Interviewer: What is the starting design, and how does it sit on the target?

The target, Veg protein from Bacillota: MTELERIKQEMERNIGKKVWVKAKRGRSKSVVNEGVINQTFPSVFTIQIQDDGTTGVLSYTYGDILTRNLELKIME

The starting nanobody: QVQLQESGGGLVQPGGSLRLSCTASESSSGIYEMGWYRQISGKERELVARIRIGDGRADYSDSVKGRFTITRDNTKNTVYLQMNSLKRGDTAVYYCNANQAGRYFEREIWGQGTQVTVSS

Computed backbone of the complex, before any changes:
């Protein structure tokens, strides 16, 4: 089982949980979001967020977690 | 999955003392920090005290320094909050909190909360 497959499986087990995510954006910038793990797909997963009362969806790859371009904390 | 169980809340007079405890359900889970937050009615949840599991370093909010002490029992995955010289302004729901490392994700875990009421 590959590292990416392990990340996908762990993400699947956490669908519906609240999360804090921090994504790198360039060399010195990061974007932080809070949301709910929404769906998992073969290479990507989605986070549902609330933005000023509007529901949005963000998409990330499992590779983003493996390379640490995305930090993720499950809020239980 | 780690769950946190708080105990020790209750009703106490000003100047009194209470000791809160919080036990994590799993002992070898990668928890690296535990602590207490409180929510005073009508306000946002705020840090009270936290302790790093590795070196035992504790941090306190200014409003409780010198009155509250956080400690950990290394054998039980349990933290305690000794609350002395309680004031009416300490009345709140107190929540245990833990941060847990994982291979790919971190987890932040909250207890259900325990009510502390300081009233004469």
């Amino acid at each position: 089982m590959t590292e990416l497959e392990r990340i996908k499986q762990e993400m699947e087990r956490n669908i519906g949980k609240k999360v804090w995510v921090k994504a790198k954006r360039g060399r010195s910038k990061s974007v932080v979001n809070e949301g709910v793990i929404n769906q998992t797909f073969p290479s990507v997963f989605t986070i549902q967020i609330q933005d000023d009362g509007t529901t949005g969806v963000l998409s990330y790859t499992y590779g983003d977690i493996l390379t640490r371009n995305l930090e993720l904390k499950i809020m239980e | 999955q780690v769950q946190l169980q708080e105990s020790g809340g209750g009703l106490v007079q000003p100047g009194g003392s209470l000791r809160l405890s919080c036990t994590a359900s799993e002992s070898s889970s990668g928890i690296y920090e535990m602590g207490w937050y409180r929510q005073i009615s009508g306000k946002e949840r705020e840090l009270v005290a936290r302790i790093r599991i590795g070196d035992g370093r504790a941090d306190y909010s200014d409003s409780v320094k010198g009155r509250f002490t956080i400690t950990r029992d290394n054998t039980k995955n349990t933290v305690y909050l000794q609350m002395n010289s309680l004031k009416r302004g300490d009345t709140a729901v107190y929540y245990c909190n833990a941060n847990q490392a994982g291979r790919y994700f971190e987890r932040e875990i909250w207890g259900q909360g325990t009510q502390v009421t300081v009233s004469s």

Designer: Every structure and outcome here is a prediction, unmeasured and possibly mistaken. Numbering runs sequentially along each chain, not by an antibody scheme.

The binder relies on CDR3. Its Arg103, Tyr104 and Phe105 meet a helical face of the target, while the backbone of Glu106 and Glu108 hydrogen-bonds to the target's Leu72, Ile74 and Glu76. This design is our first reference, the best so far, on which each trial builds.

Interviewer: What does the mutation R107Y do?

Designer: The binder's Arg107 forms salt bridges with target Glu10 and Glu76, hydrogen-bonds to Asn14 and rests on Ile74, but lies near the positive Lys17. The mutant scores above the start and becomes the reference. Tyrosine hydrogen-bonds to Glu10 and still covers Ile74. A neutral ring may suit this mix of charges and nonpolar surface better.

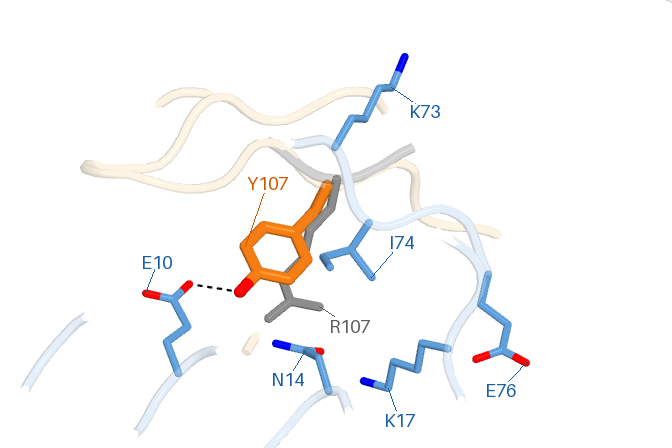
R107Y beside target Glu10, Lys17 and Ile74, with the old side chain gray, the new one orange and target residues blue. These views use one predicted model apiece and draw its polar contacts as dashes; the text goes by what most predictions agree on, which may be fewer bonds.

Interviewer: And E108V?

Designer: The binder's Glu108 lies against target Met75, its backbone bonded to Ile74. Computed binding is essentially unchanged, so the reference stays. Valine keeps both contacts and adds a backbone bond to Glu76, suggesting that the charge is dispensable here.

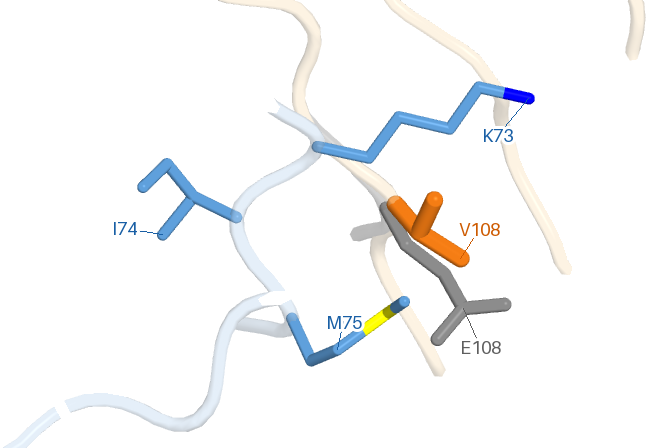
E108V with target Lys73, Ile74 and Met75.

Interviewer: What about F105S?

Designer: The binder's Phe105 nestles among target Glu10, Met11, Leu72 and Ile74. Serine scores below the reference and is dropped. It offers only a hydrogen bond to Glu10, probably poor compensation for uncovering a largely hydrophobic pocket.

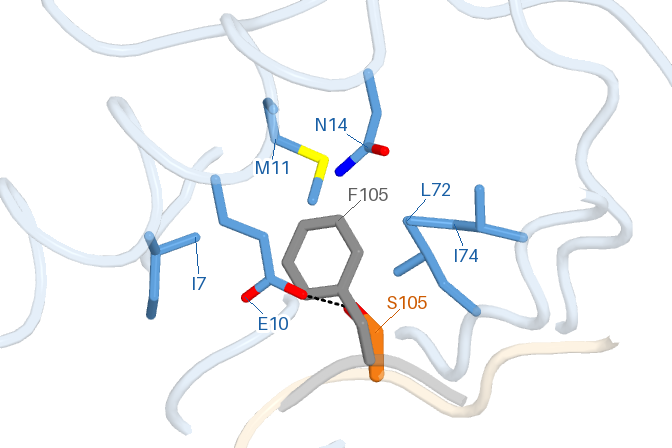
F105S with target Glu10, Met11, Leu72 and Ile74.

Interviewer: How do N99W, Y104D, F105R and E108N fare together?

Designer: The binder's Asn99 hydrogen-bonds to target Lys73, and Tyr104 bonds to Glu3 while touching Ile7, Ile65 and Leu66. Phe105 fills its pocket and Glu108 meets Met75. The combination is far inferior by the score and is discarded. No reliable binding arrangement emerges. Putting charges against nonpolar surfaces is a plausible cause, but no single mutation can be blamed.

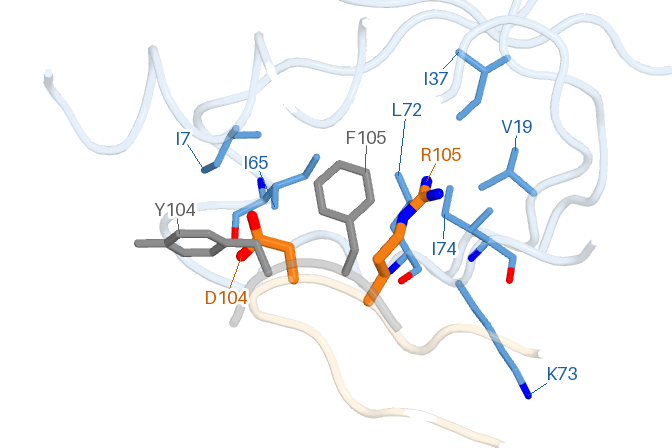
Y104D and F105R, laid onto the reference's pose, near target Ile7, Ile65, Leu72 and Ile74.

Interviewer: What happens with E106L?

Designer: The binder's Glu106 leans on target Lys73 and pairs its backbone with Leu72 and Ile74. Computed binding goes up, making this the reference. Leucine preserves those contacts and also reaches Glu71. It probably fits against the hydrocarbon parts of both target side chains, without bringing a negative charge near Glu71.

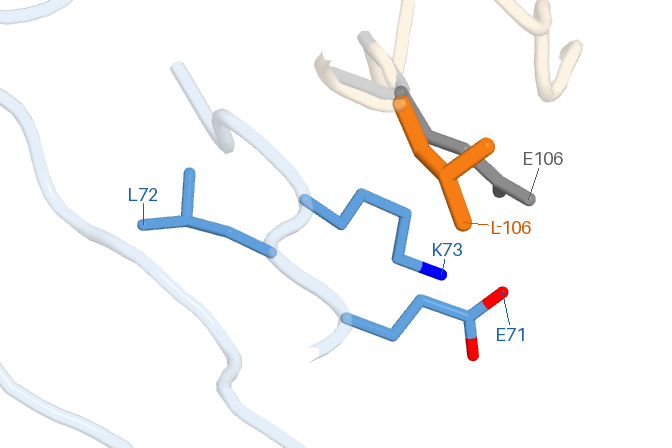
E106L with target Glu71, Leu72 and Lys73.

Interviewer: And Y104W?

Designer: The binder's Tyr104 now hydrogen-bonds to target Glu3 and lies along Arg6 and Ile7. Tryptophan scores level with the reference and is not adopted. It retains Glu3 and Ile7, trading Arg6 for Ile65, Leu66 and Arg68. Either ring seems adequate, and broader contact brings no clear gain.

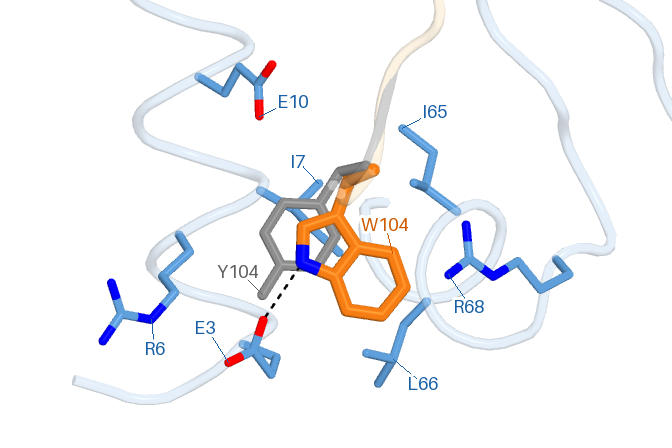
Y104W with target Glu3, Arg6, Ile7, Ile65, Leu66 and Arg68.

Interviewer: What comes of combining Y32D, Y104F, L106V and Y107L?

Designer: The binder's Tyr32, in CDR1, only grazes target Lys73. Tyr104 and Tyr107 hydrogen-bond to Glu3 and Glu10 respectively, and Leu106 covers Glu71 and Lys73. Computed binding falls sharply, and the reference stands. The variant has no dependable placement on the target. Losing both hydroxyls that bond to the glutamates may matter, though the effects cannot be separated.

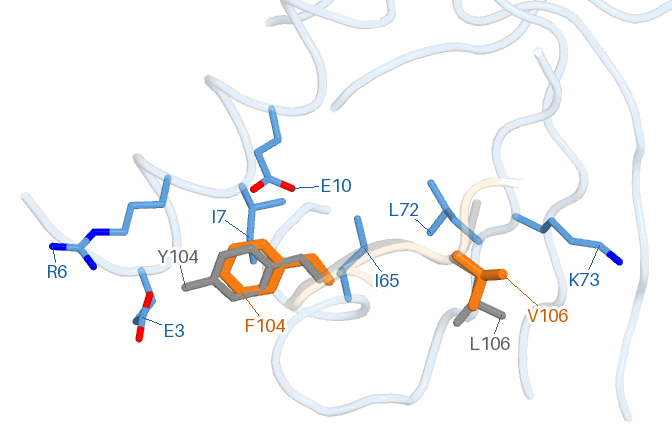
Y104F and L106V near target Glu3, Ile7, Glu10 and Lys73.

Interviewer: And Y32V, Y104V, L106R and Y107G at those positions?

Designer: They replace the same residues, with the same contacts. This set scores far below the reference and is rejected. Again the model finds no convincing complex. Two interface rings disappear and an arginine arrives near target Lys73, any of which could contribute.

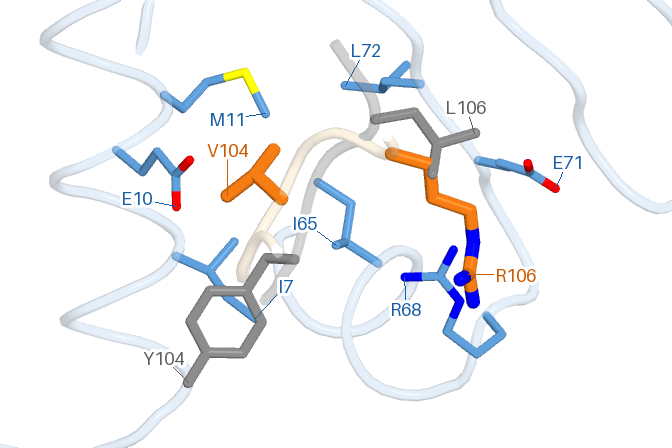
Y104V and L106R near target Ile7, Ile65, Glu71 and Leu72.

Interviewer: What does F105S do in the present reference?

Designer: Here the binder's Phe105 touches target Ile65 as well as Glu10, Met11, Leu72 and Ile74. Serine is far inferior by the score and is left behind. It bonds to Glu10 and reaches Ile74 but loses the other three, presumably leaving the pocket underfilled.

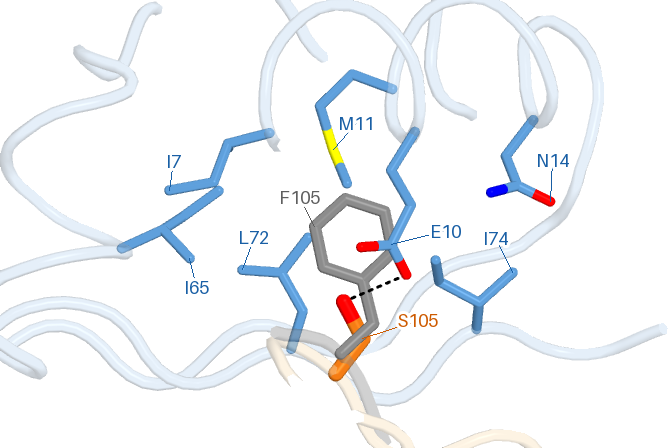
F105S with target Glu10, Met11, Ile65, Leu72 and Ile74.

Interviewer: How about F105L?

Designer: It replaces the same ring in that pocket. Computed binding holds about steady, so phenylalanine stays. Leucine reaches all the same target residues, which suggests that hydrophobic fit matters more than aromaticity.

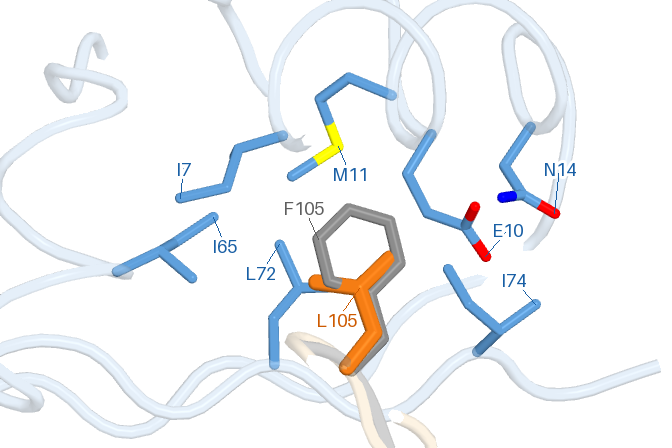
F105L with target Met11, Ile65, Leu72 and Ile74.

Interviewer: And F105Y?

Designer: This adds a hydroxyl to the ring in the pocket. The variant scores below the reference and is not kept. Tyrosine retains the contacts and even hydrogen-bonds to the backbone of target Ile7, so lost contacts at this position are not the explanation. Burying a polar group may cost more than that bond returns.

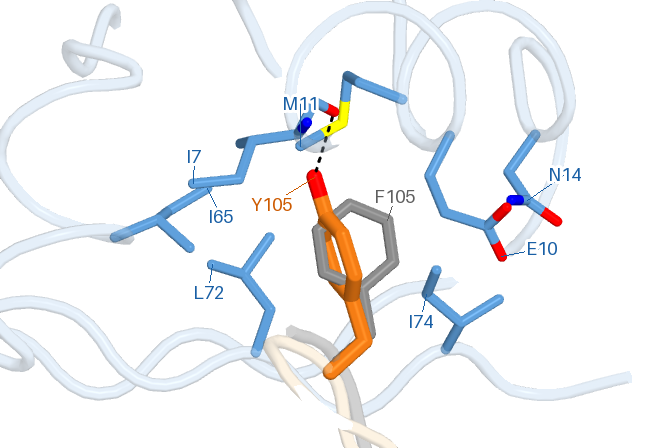
F105Y with target Ile7, Met11, Ile65 and Leu72.

Interviewer: What about F105I?

Designer: Again the binder gives up its ring beside target Met11 and Ile65. Computed binding goes down, and the reference remains. Isoleucine touches Glu10, Leu72 and Ile74 but misses Met11 and Ile65. Branching nearer the backbone than leucine, it probably fills the pocket less well.

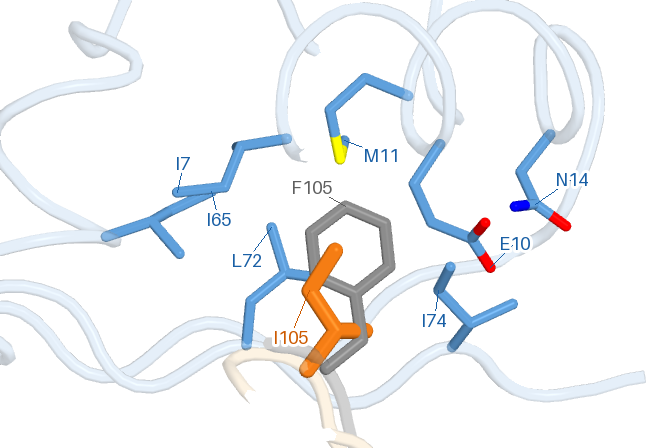
F105I with target Glu10, Met11, Ile65, Leu72 and Ile74.

Interviewer: How does E108I fare?

Designer: The binder's Glu108 still touches target Met75 and bonds through its backbone to Ile74. Isoleucine scores far below the reference and is dropped. Yet it keeps those contacts, adding Lys73 and a backbone bond to Glu76. The contacts do not explain this, especially as valine is tolerated in the earlier reference.

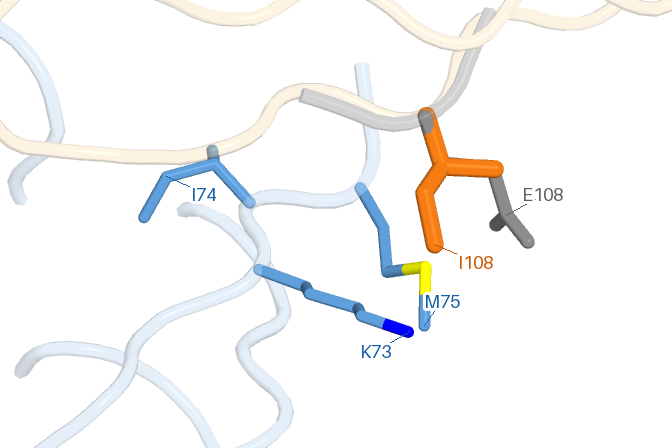
E108I with target Lys73, Ile74 and Met75.

Interviewer: What about S28T, A58T, N99D and Y104W together?

Designer: The binder's Ser28 in CDR1 and Ala58 in CDR2 make no lasting target contact. Asn99 now just brushes target Lys73, and Tyr104 meets Glu3, Arg6 and Ile7. The combination is superior by the score and becomes the reference. Asp99 forms a salt bridge with Lys73, Trp104 extends to Ile65, Leu66 and Arg68, and neither threonine engages the target. Since Y104W alone is neutral, the salt bridge is a plausible contributor, but no trial isolates it.

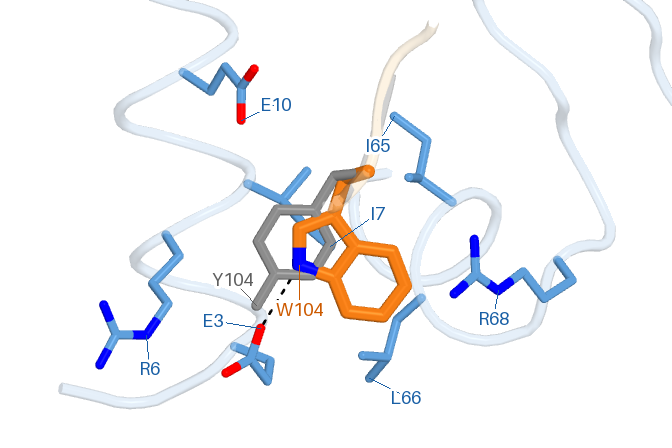
Y104W with target Glu3, Ile7, Ile65, Leu66 and Arg68.

Interviewer: What does G102R do?

Designer: The binder's Gly102, in CDR3, has no stable contact with the target. With arginine, computed binding goes down, so glycine stays. Arginine finds no partner either, leaving the contacts uninformative. Perhaps the loop needs glycine's flexibility.

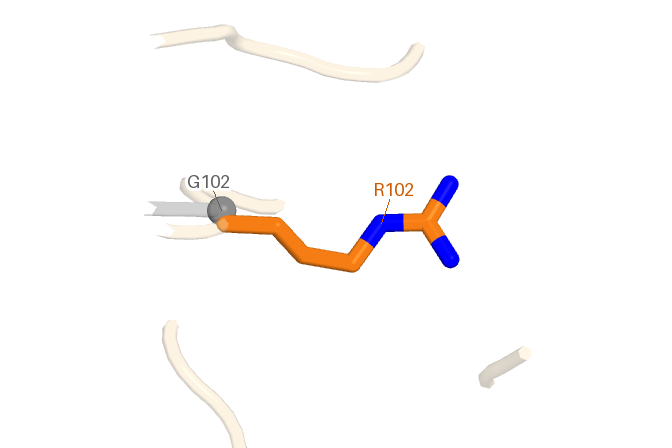
G102R, with no target residue close enough to be drawn.

Interviewer: And A101D?

Designer: The binder's Ala101 likewise makes no persistent target contact. Aspartate is far inferior by the score and is discarded. No trustworthy binding arrangement is predicted. The charge might disturb the loop's shape, but that is conjecture.

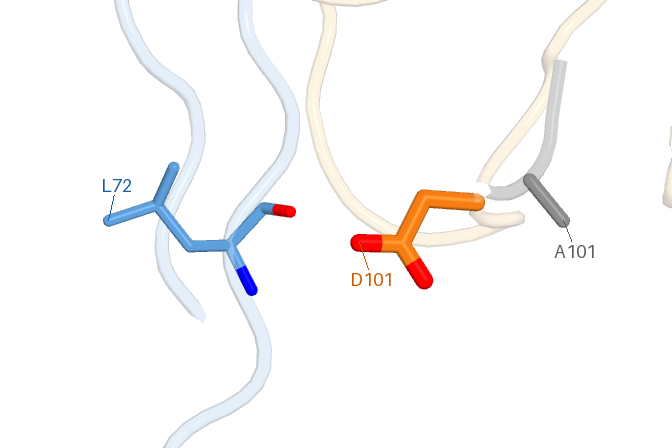
A101D, laid onto the reference's pose, near target Leu72.

Interviewer: Which design comes out best overall?

Designer: The one carrying S28T, A58T, N99D, Y104W, E106L and R107Y. It scores far above the start, with a confidently predicted interface.

Its sequence: QVQLQESGGGLVQPGGSLRLSCTASESTSGIYEMGWYRQISGKERELVARIRIGDGRTDYSDSVKGRFTITRDNTKNTVYLQMNSLKRGDTAVYYCNADQAGRWFLYEIWGQGTQVTVSS

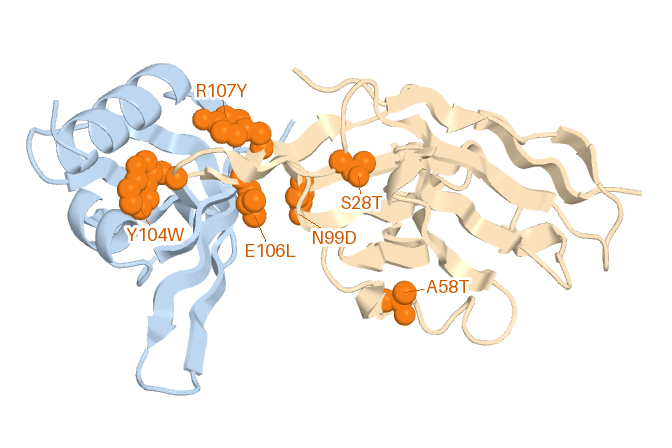
The whole final complex, with the target pale blue, the binder pale orange and side chains that differ from the start as orange spheres.

Interviewer: So what does this target want from a binder?

Designer: The predictions favor a CDR3 whose backbone at 106 and 108 pairs with the target's strand at Leu72 and Ile74. Binder position 105 needs a well-fitting hydrophobe, phenylalanine or leucine, against target Met11, Leu72 and Ile74. On either side, they favor tyrosine or tryptophan at 104, bonding to target Glu3, leucine at 106, over Lys73, and tyrosine at 107, bonding to Glu10. The best design also pairs its Arg103 with target Glu3 and its Asp99 with Lys73, though neither salt bridge is tested alone.

They disfavor serine, tyrosine and isoleucine at binder position 105, isoleucine at 108, and replacing several interface rings at once. They also favor leaving the binder's Ala101 and Gly102 small and uncharged, even though neither steadily touches the target.